Biochemist: What is the target?

Structural biologist: It is a PD(D/E)XK endonuclease domain-containing protein from Ktedonobacteraceae, possibly just one domain of it. The site spans a helix, an exposed strand edge and neighbouring loops.

Biochemist: The target sequence is MLTRKVKNNTARKGEITETIVLAKLVELGYECLLPFGHDSRYDIAIDDGGKLIRVQCKTARYIEEIGCVHFPTVTTYARVGGKQHIRKGYKGQIEYFGVYCPDLGKVYLVPIEDAPEYEMTLRLQPTKNNQEKGVRWAKDYEV

Our starting design, a 68-residue minibinder, is RPAVREVEIGGSRLTFEAVQDPPEGPGARFLRIRNENPGFSITVPEELLAAVFAVKREFRAFLAELFR

The predicted pose of the binder on its target:
Amino acid sequence: MLTRKVKNNTARKGEITETIVLAKLVELGYECLLPFGHDSRYDIAIDDGGKLIRVQCKTARYIEEIGCVHFPTVTTYARVGGKQHIRKGYKGQIEYFGVYCPDLGKVYLVPIEDAPEYEMTLRLQPTKNNQEKGVRWAKDYEV
Amino acid sequence: RPAVREVEIGGSRLTFEAVQDPPEGPGARFLRIRNENPGFSITVPEELLAAVFAVKREFRAFLAELFR
Repeated sequence: MLTRKVKNNTARKGEITETIVLAKLVELGYECLLPFGHDSRYDIAIDDGGKLIRVQCKTARYIEEIGCVHFPTVTTYARVGGKQHIRKGYKGQIEYFGVYCPDLGKVYLVPIEDAPEYEMTLRLQPTKNNQEKGVRWAKDYEV
Repeated sequence: RPAVREVEIGGSRLTFEAVQDPPEGPGARFLRIRNENPGFSITVPEELLAAVFAVKREFRAFLAELFR
């Protein structure tokens, strides 16, 4: 009898994140499509009256020290030969990030046009100096 | 012969269907998920995950044949 090892924590987090985002979308009444292939740049698509809205799922952290939710907006690849990393964004390939923050039990839908090139923070706590210009508030993306 | 499966999860009845909609080049295949009774919460994400994997496994050969 073969015994299969438990998946590592990163792979398990990805599966959980996709499932929780999917569950939220289905609960809201969206008709969802899961791509059946390894080359897709999105995890879930929403069929909005025949228009395909593509969603890439990301697992976020809550950074308590600064009161923010943080997640990457790229996929990072190692080059053959091992020393350099390639970061690949999603512009032109998705419409939203579907973000799950396990620390808070919250799901966010973030339009790609609001996302910076490499990573994004969503603020929960007020800034120390009350600066609000350019702030991306978590409550504005929460579903 | 449609590849369709119904599953109940936490009061929600979900329909899973193997489709190509919309076509976006070679290999654009989908598992479509509809909630047949919206307004009920899906409170057991692990059951949803298990259902998705089971349905994908069942439909793998059918999905490959459908898009040939």

Structural biologist: All structures and binding effects here are computational predictions, with no experimental measurements behind them. Each mutant is made from the running best and compared with it.

Biochemist: What does the binder edit Ala28→Arg do?

Structural biologist: The modelled interaction gets much weaker. Ala28, in a loop, has no steady target contact, and with arginine the binder has no reliable placement. The contacts don't explain why.

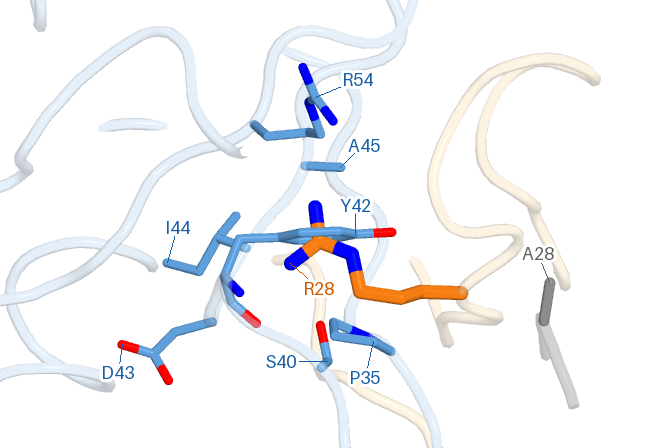
Ala28→Arg near target Pro35, Ser40 and Tyr42, with the old side chain gray, the new one orange and target residues blue. In every panel, a dashed line is a polar contact in that particular model; the description keeps to bonds found in a majority of the models.

Biochemist: And Asn35→Gln, in the binder's third strand?

Structural biologist: Predicted binding weakens sharply. Asn35 rests against target Val26 and hydrogen-bonds to its backbone, whereas the mutant's position is uncertain. Glutamine's extra methylene may push the amide out of register.

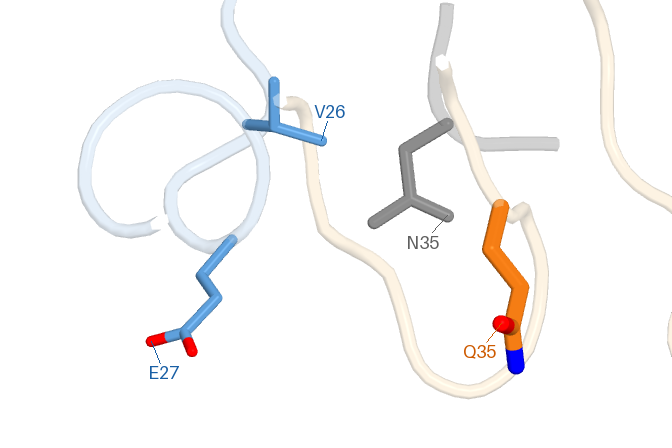
Asn35→Gln with target Val26 and Glu27.

Biochemist: What about Leu63→Val, in the binder's helix?

Structural biologist: The modelled interaction is far weaker, with no dependable docking. Leu63 lies against target Phe36. Valine is shorter and branches near the backbone, so it may miss that ring or suit the helix poorly.

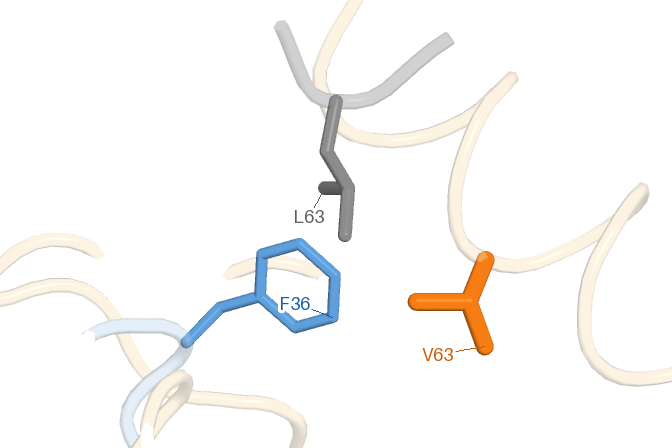
Leu63→Val with target Phe36.

Biochemist: Suppose we combine Ile33→Val with Leu63→Gln?

Structural biologist: The modelled interaction gets stronger, and this becomes the running best. Val33 keeps the strand's backbone hydrogen bonding to target Cys32 and contact with target Leu34, but loses target Leu22. Gln63 still reaches target Phe36, now joined by binder Phe59. This mutant alone cannot separate the edits.

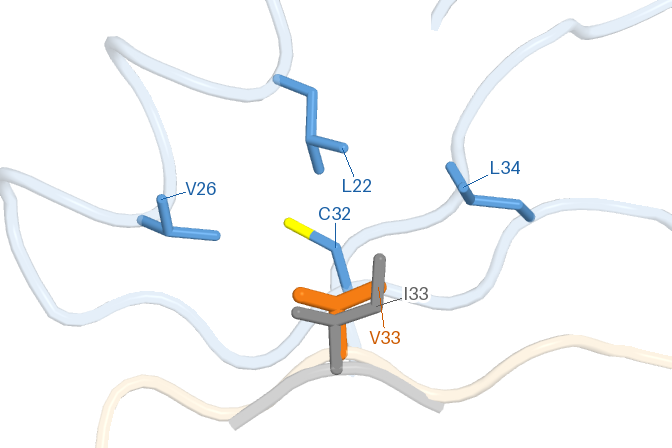
Ile33→Val with target Leu22, Val26, Cys32 and Leu34.

Biochemist: How do Phe30→Ile and Glu46→Ile fare together?

Structural biologist: Computed binding is much weaker, and no convincing complex emerges. Binder Phe30 spreads across target Leu33, Leu34, Pro35 and Tyr42, while helix residue Glu46 only grazes target Met1. Losing the broad ring is a plausible cause, though neither edit is isolated.

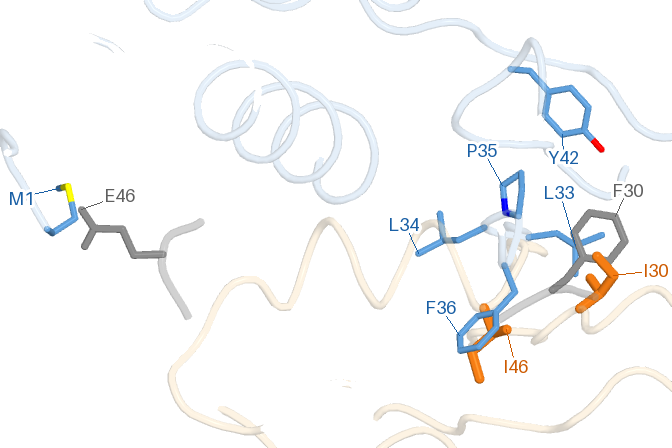
Phe30→Ile and Glu46→Ile with target Met1, Leu33, Pro35 and Tyr42.

Biochemist: What happens with the reversal Val33→Ile?

Structural biologist: The modelled interaction is essentially unchanged, so Val33 stays. Isoleucine regains target Leu22 and keeps the backbone pairing. Either branched hydrophobe seems to fit, which points to Gln63 as the source of the earlier gain.

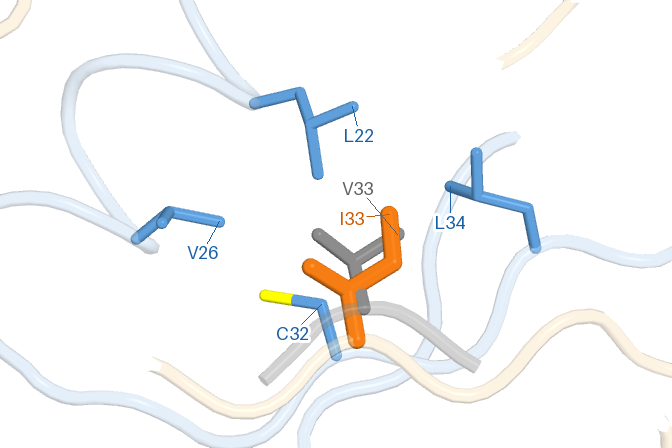
Val33→Ile with target Leu22, Val26, Cys32 and Leu34.

Biochemist: And Leu31→Glu, on the same binder strand?

Structural biologist: Predicted binding gets weaker. The backbone still pairs with target Leu34, but the side chain leaves that residue for target Phe36, and binder Phe30 also loses target Leu34. A carboxylate probably sits poorly among these nonpolar groups.

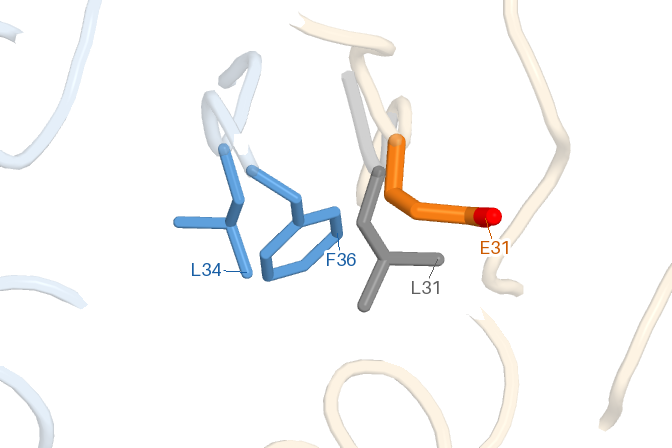
Leu31→Glu with target Leu34 and Phe36.

Biochemist: What comes of Arg34→Tyr with Ile42→Lys?

Structural biologist: The modelled interaction weakens. Tyr34 still touches target Glu31 but cannot form arginine's salt bridge. In the binder's loop, Ile42 contacts target Ala23 and Glu27, with a backbone hydrogen bond to the latter; lysine merely brushes that glutamate. Binder Asn35 also loses its hydrogen bond. Either edit could be responsible.

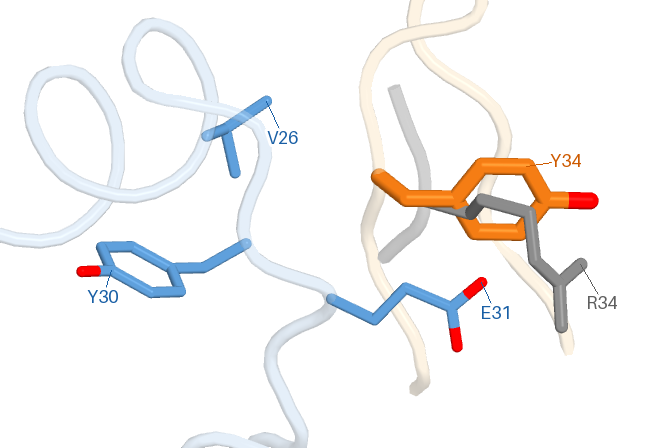
Arg34→Tyr with target Val26, Tyr30 and Glu31.

Biochemist: How about Pro23→Arg together with Ala28→Arg?

Structural biologist: The modelled interaction strengthens, and both edits enter the running best. Neither original loop residue has a steady contact. Arg23 now forms a salt bridge with target Asp47, hydrogen-bonds to target Gly50's backbone and lies against target Leu52, while Arg28 skims target Pro35, Ser40 and Tyr42. Binder Arg32 and Arg34 lose salt bridges. Arg23 looks the likelier contributor, but it is never tested alone, and the background has changed since the first Arg28 mutant.

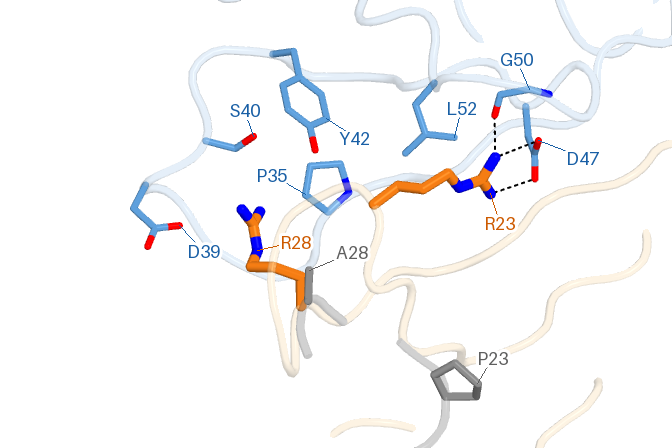
Pro23→Arg and Ala28→Arg with target Ser40, Tyr42, Asp47, Gly50 and Leu52.

Biochemist: What do Pro38→Lys and Ser41→His do?

Structural biologist: They make predicted binding far weaker and leave the placement unresolved. Binder Pro38 sits against target Gly29, and Ser41 hardly meets target Glu27. Removing proline's rigidity or adding bulk could disturb this loop.

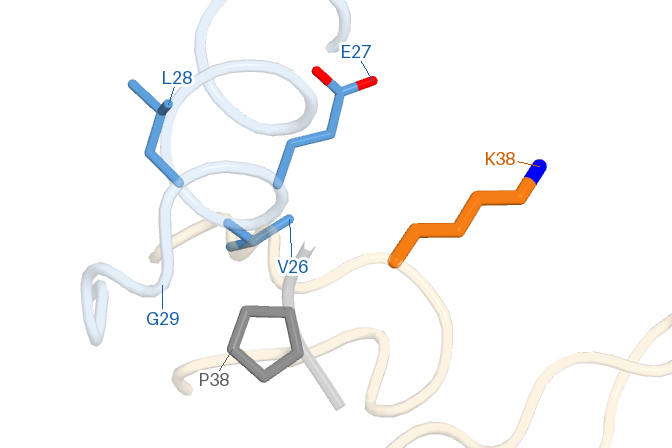
Pro38→Lys with target Val26, Glu27, Leu28 and Gly29.

Biochemist: And Phe30→Tyr paired with Asn35→Ser?

Structural biologist: Again the modelled interaction gets much weaker, without a trustworthy arrangement to inspect. Tyrosine retains the ring that covers target Leu33 through Pro35, whereas serine may be too short for asparagine's hydrogen bond to target Val26. The pair leaves the cause open.

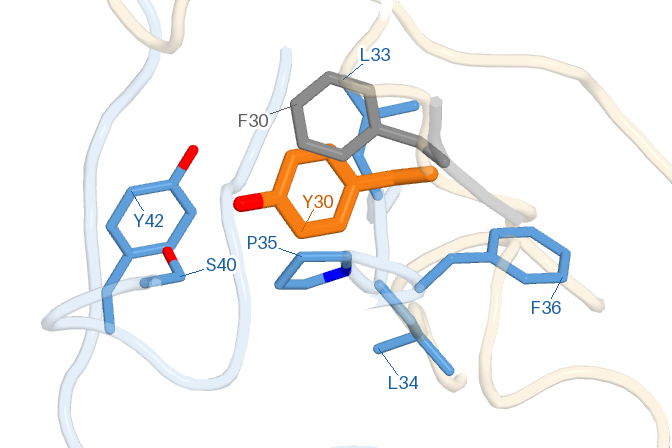
Phe30→Tyr with target Leu33, Leu34, Pro35 and Tyr42.

Biochemist: Where do Leu31→Ile and Ile42→Met leave us?

Structural biologist: Computed binding is about the same, and neither is kept. Ile31 retains the backbone pairing and target Phe36 but loses side-chain contact with target Leu34. Met42 still touches target Ala23 and Glu27, without the backbone hydrogen bond. Both positions appear to tolerate another hydrophobe.

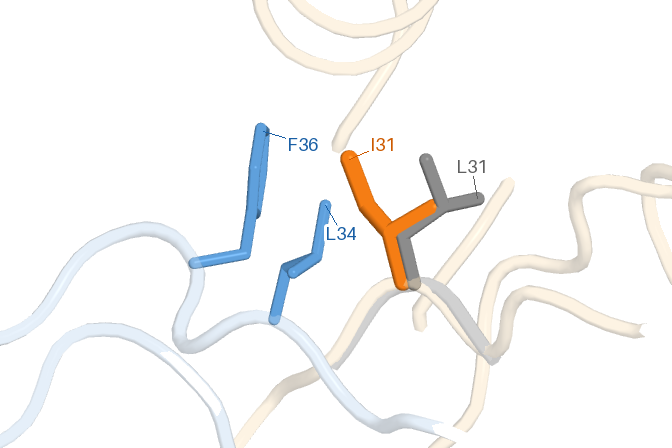
Leu31→Ile with target Leu34 and Phe36.

Biochemist: What about Lys56→Ile, in the binder's helix?

Structural biologist: The modelled interaction becomes much weaker, and the binder finds no settled position. Lys56 lies against target Phe36. Its long, flexible chain may follow that ring while keeping its charge solvated, which a stubby isoleucine cannot imitate.

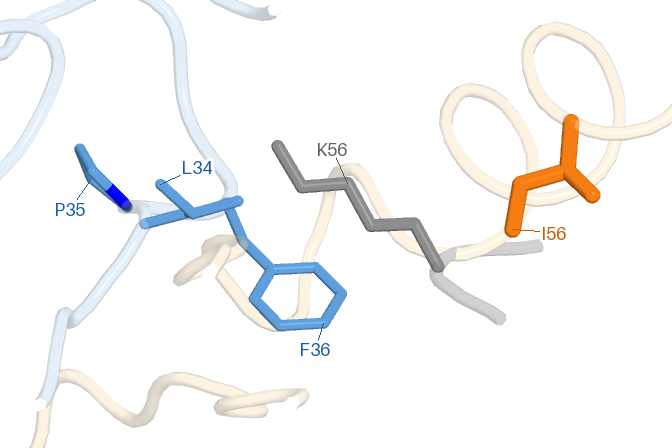
Lys56→Ile with target Leu34, Pro35 and Phe36.

Biochemist: Suppose Phe30→Tyr comes with Leu48→Asn?

Structural biologist: Predicted binding is far weaker. Tyr30 keeps target Leu33, Leu34 and Pro35 and hydrogen-bonds to target Tyr42. Leu48, in the binder's helix, nestles against target Thr19, Leu22 and Ala23, but asparagine makes no lasting contact. A small polar amide probably cannot cover that largely nonpolar patch.

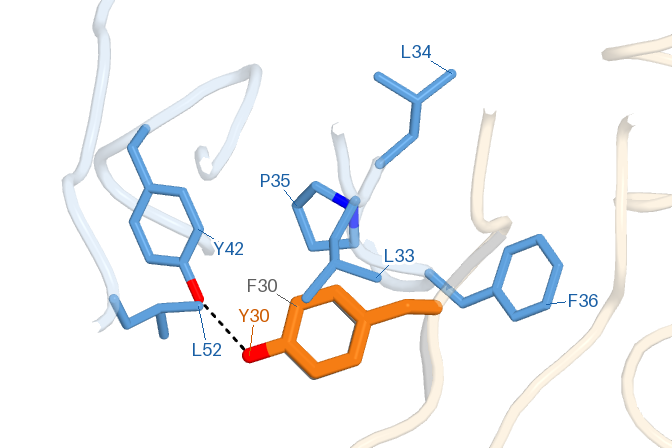
Phe30→Tyr with target Leu33, Leu34, Pro35 and Tyr42.

Biochemist: How does Arg34→Trp with Arg60→Glu turn out?

Structural biologist: The modelled interaction weakens greatly, and the docking becomes uncertain. Binder Arg34 now only grazes target Glu31, while helix residue Arg60 leans on target Phe36. Tryptophan's bulk or the charge reversal could be responsible.

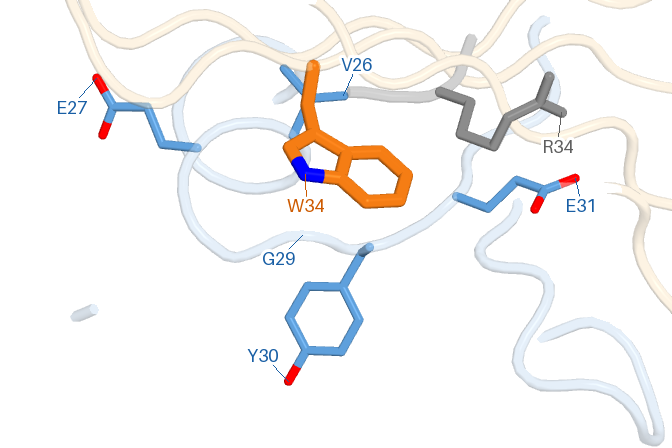
Arg34→Trp with target Val26, Gly29, Tyr30 and Glu31.

Biochemist: And Phe40→Ile, in the binder's loop?

Structural biologist: The modelled interaction gets stronger, making this the running best. Both side chains make only glancing contact with target Glu27, so the contacts offer no explanation.

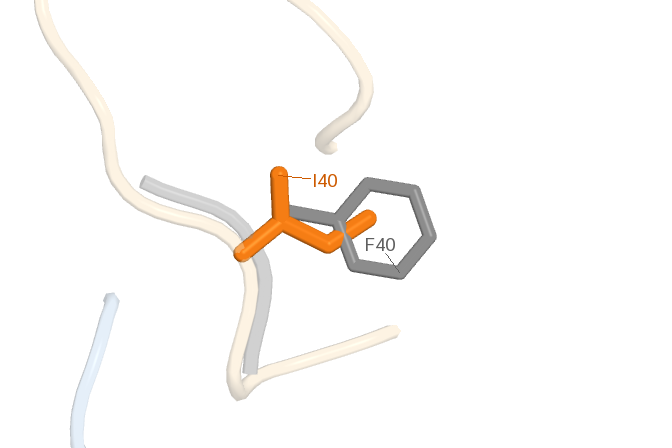
Phe40→Ile, with no target residue close enough to be drawn.

Biochemist: What does Phe30→Tyr do by itself?

Structural biologist: Predicted binding holds about level, so Phe30 stays. Tyrosine keeps the same packing and adds a hydrogen bond to target Tyr42, without evident benefit. That suggests Ser35 and Asn48 drive the losses in the earlier pairs.

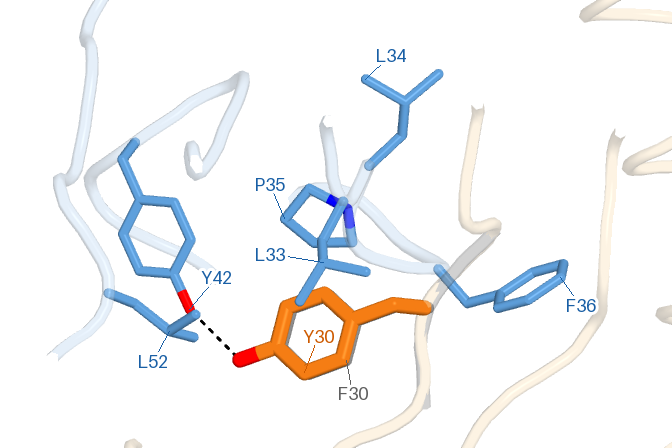
Phe30→Tyr with target Leu33, Leu34, Pro35 and Tyr42.

Biochemist: Which design is best overall?

Structural biologist: The one carrying Pro23→Arg, Ala28→Arg, Ile33→Val, Phe40→Ile and Leu63→Gln. Its modelled interaction is much stronger than the starting design's, and its interface is confidently predicted.

Its sequence is RPAVREVEIGGSRLTFEAVQDPREGPGRRFLRVRNENPGISITVPEELLAAVFAVKREFRAFQAELFR

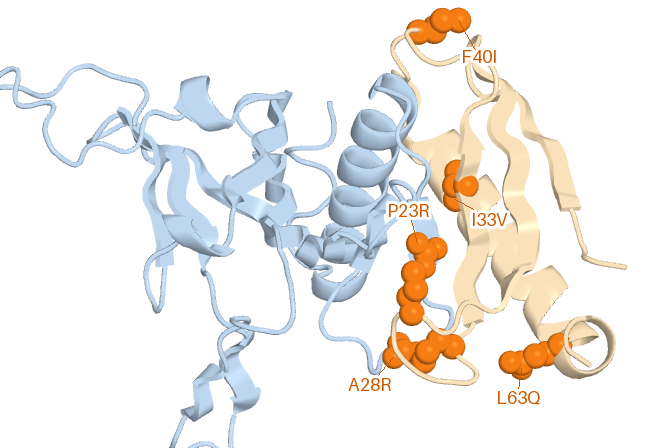
The whole final complex, with the target pale blue, the binder pale orange and side chains that differ from the start as orange spheres.

Biochemist: So what does this target want from a binder?

Structural biologist: The predictions favor a strand whose residues 29, 31 and 33 pair with the backbone of target Phe36, Leu34 and Cys32. That strand does best with an aromatic ring at 30, aliphatic side chains at 31 and 33, and asparagine at 35 to reach target Val26's backbone.

In the binder's helix, they favor leucine at 48 against the target's helix, with Lys56, Phe59 and Arg60 around target Phe36, and glutamine at 63. In the loops, they favor Arg23 facing target Asp47, accompanied by Arg28, plus isoleucine at 40 and a hydrophobe at 42.

They disfavor an acid at binder position 31, resizing Asn35, a small polar residue at 48, isoleucine at 56 and valine at 63. Replacing Arg34, Pro38 or Arg60 also warrants caution, although those losses all come from paired edits.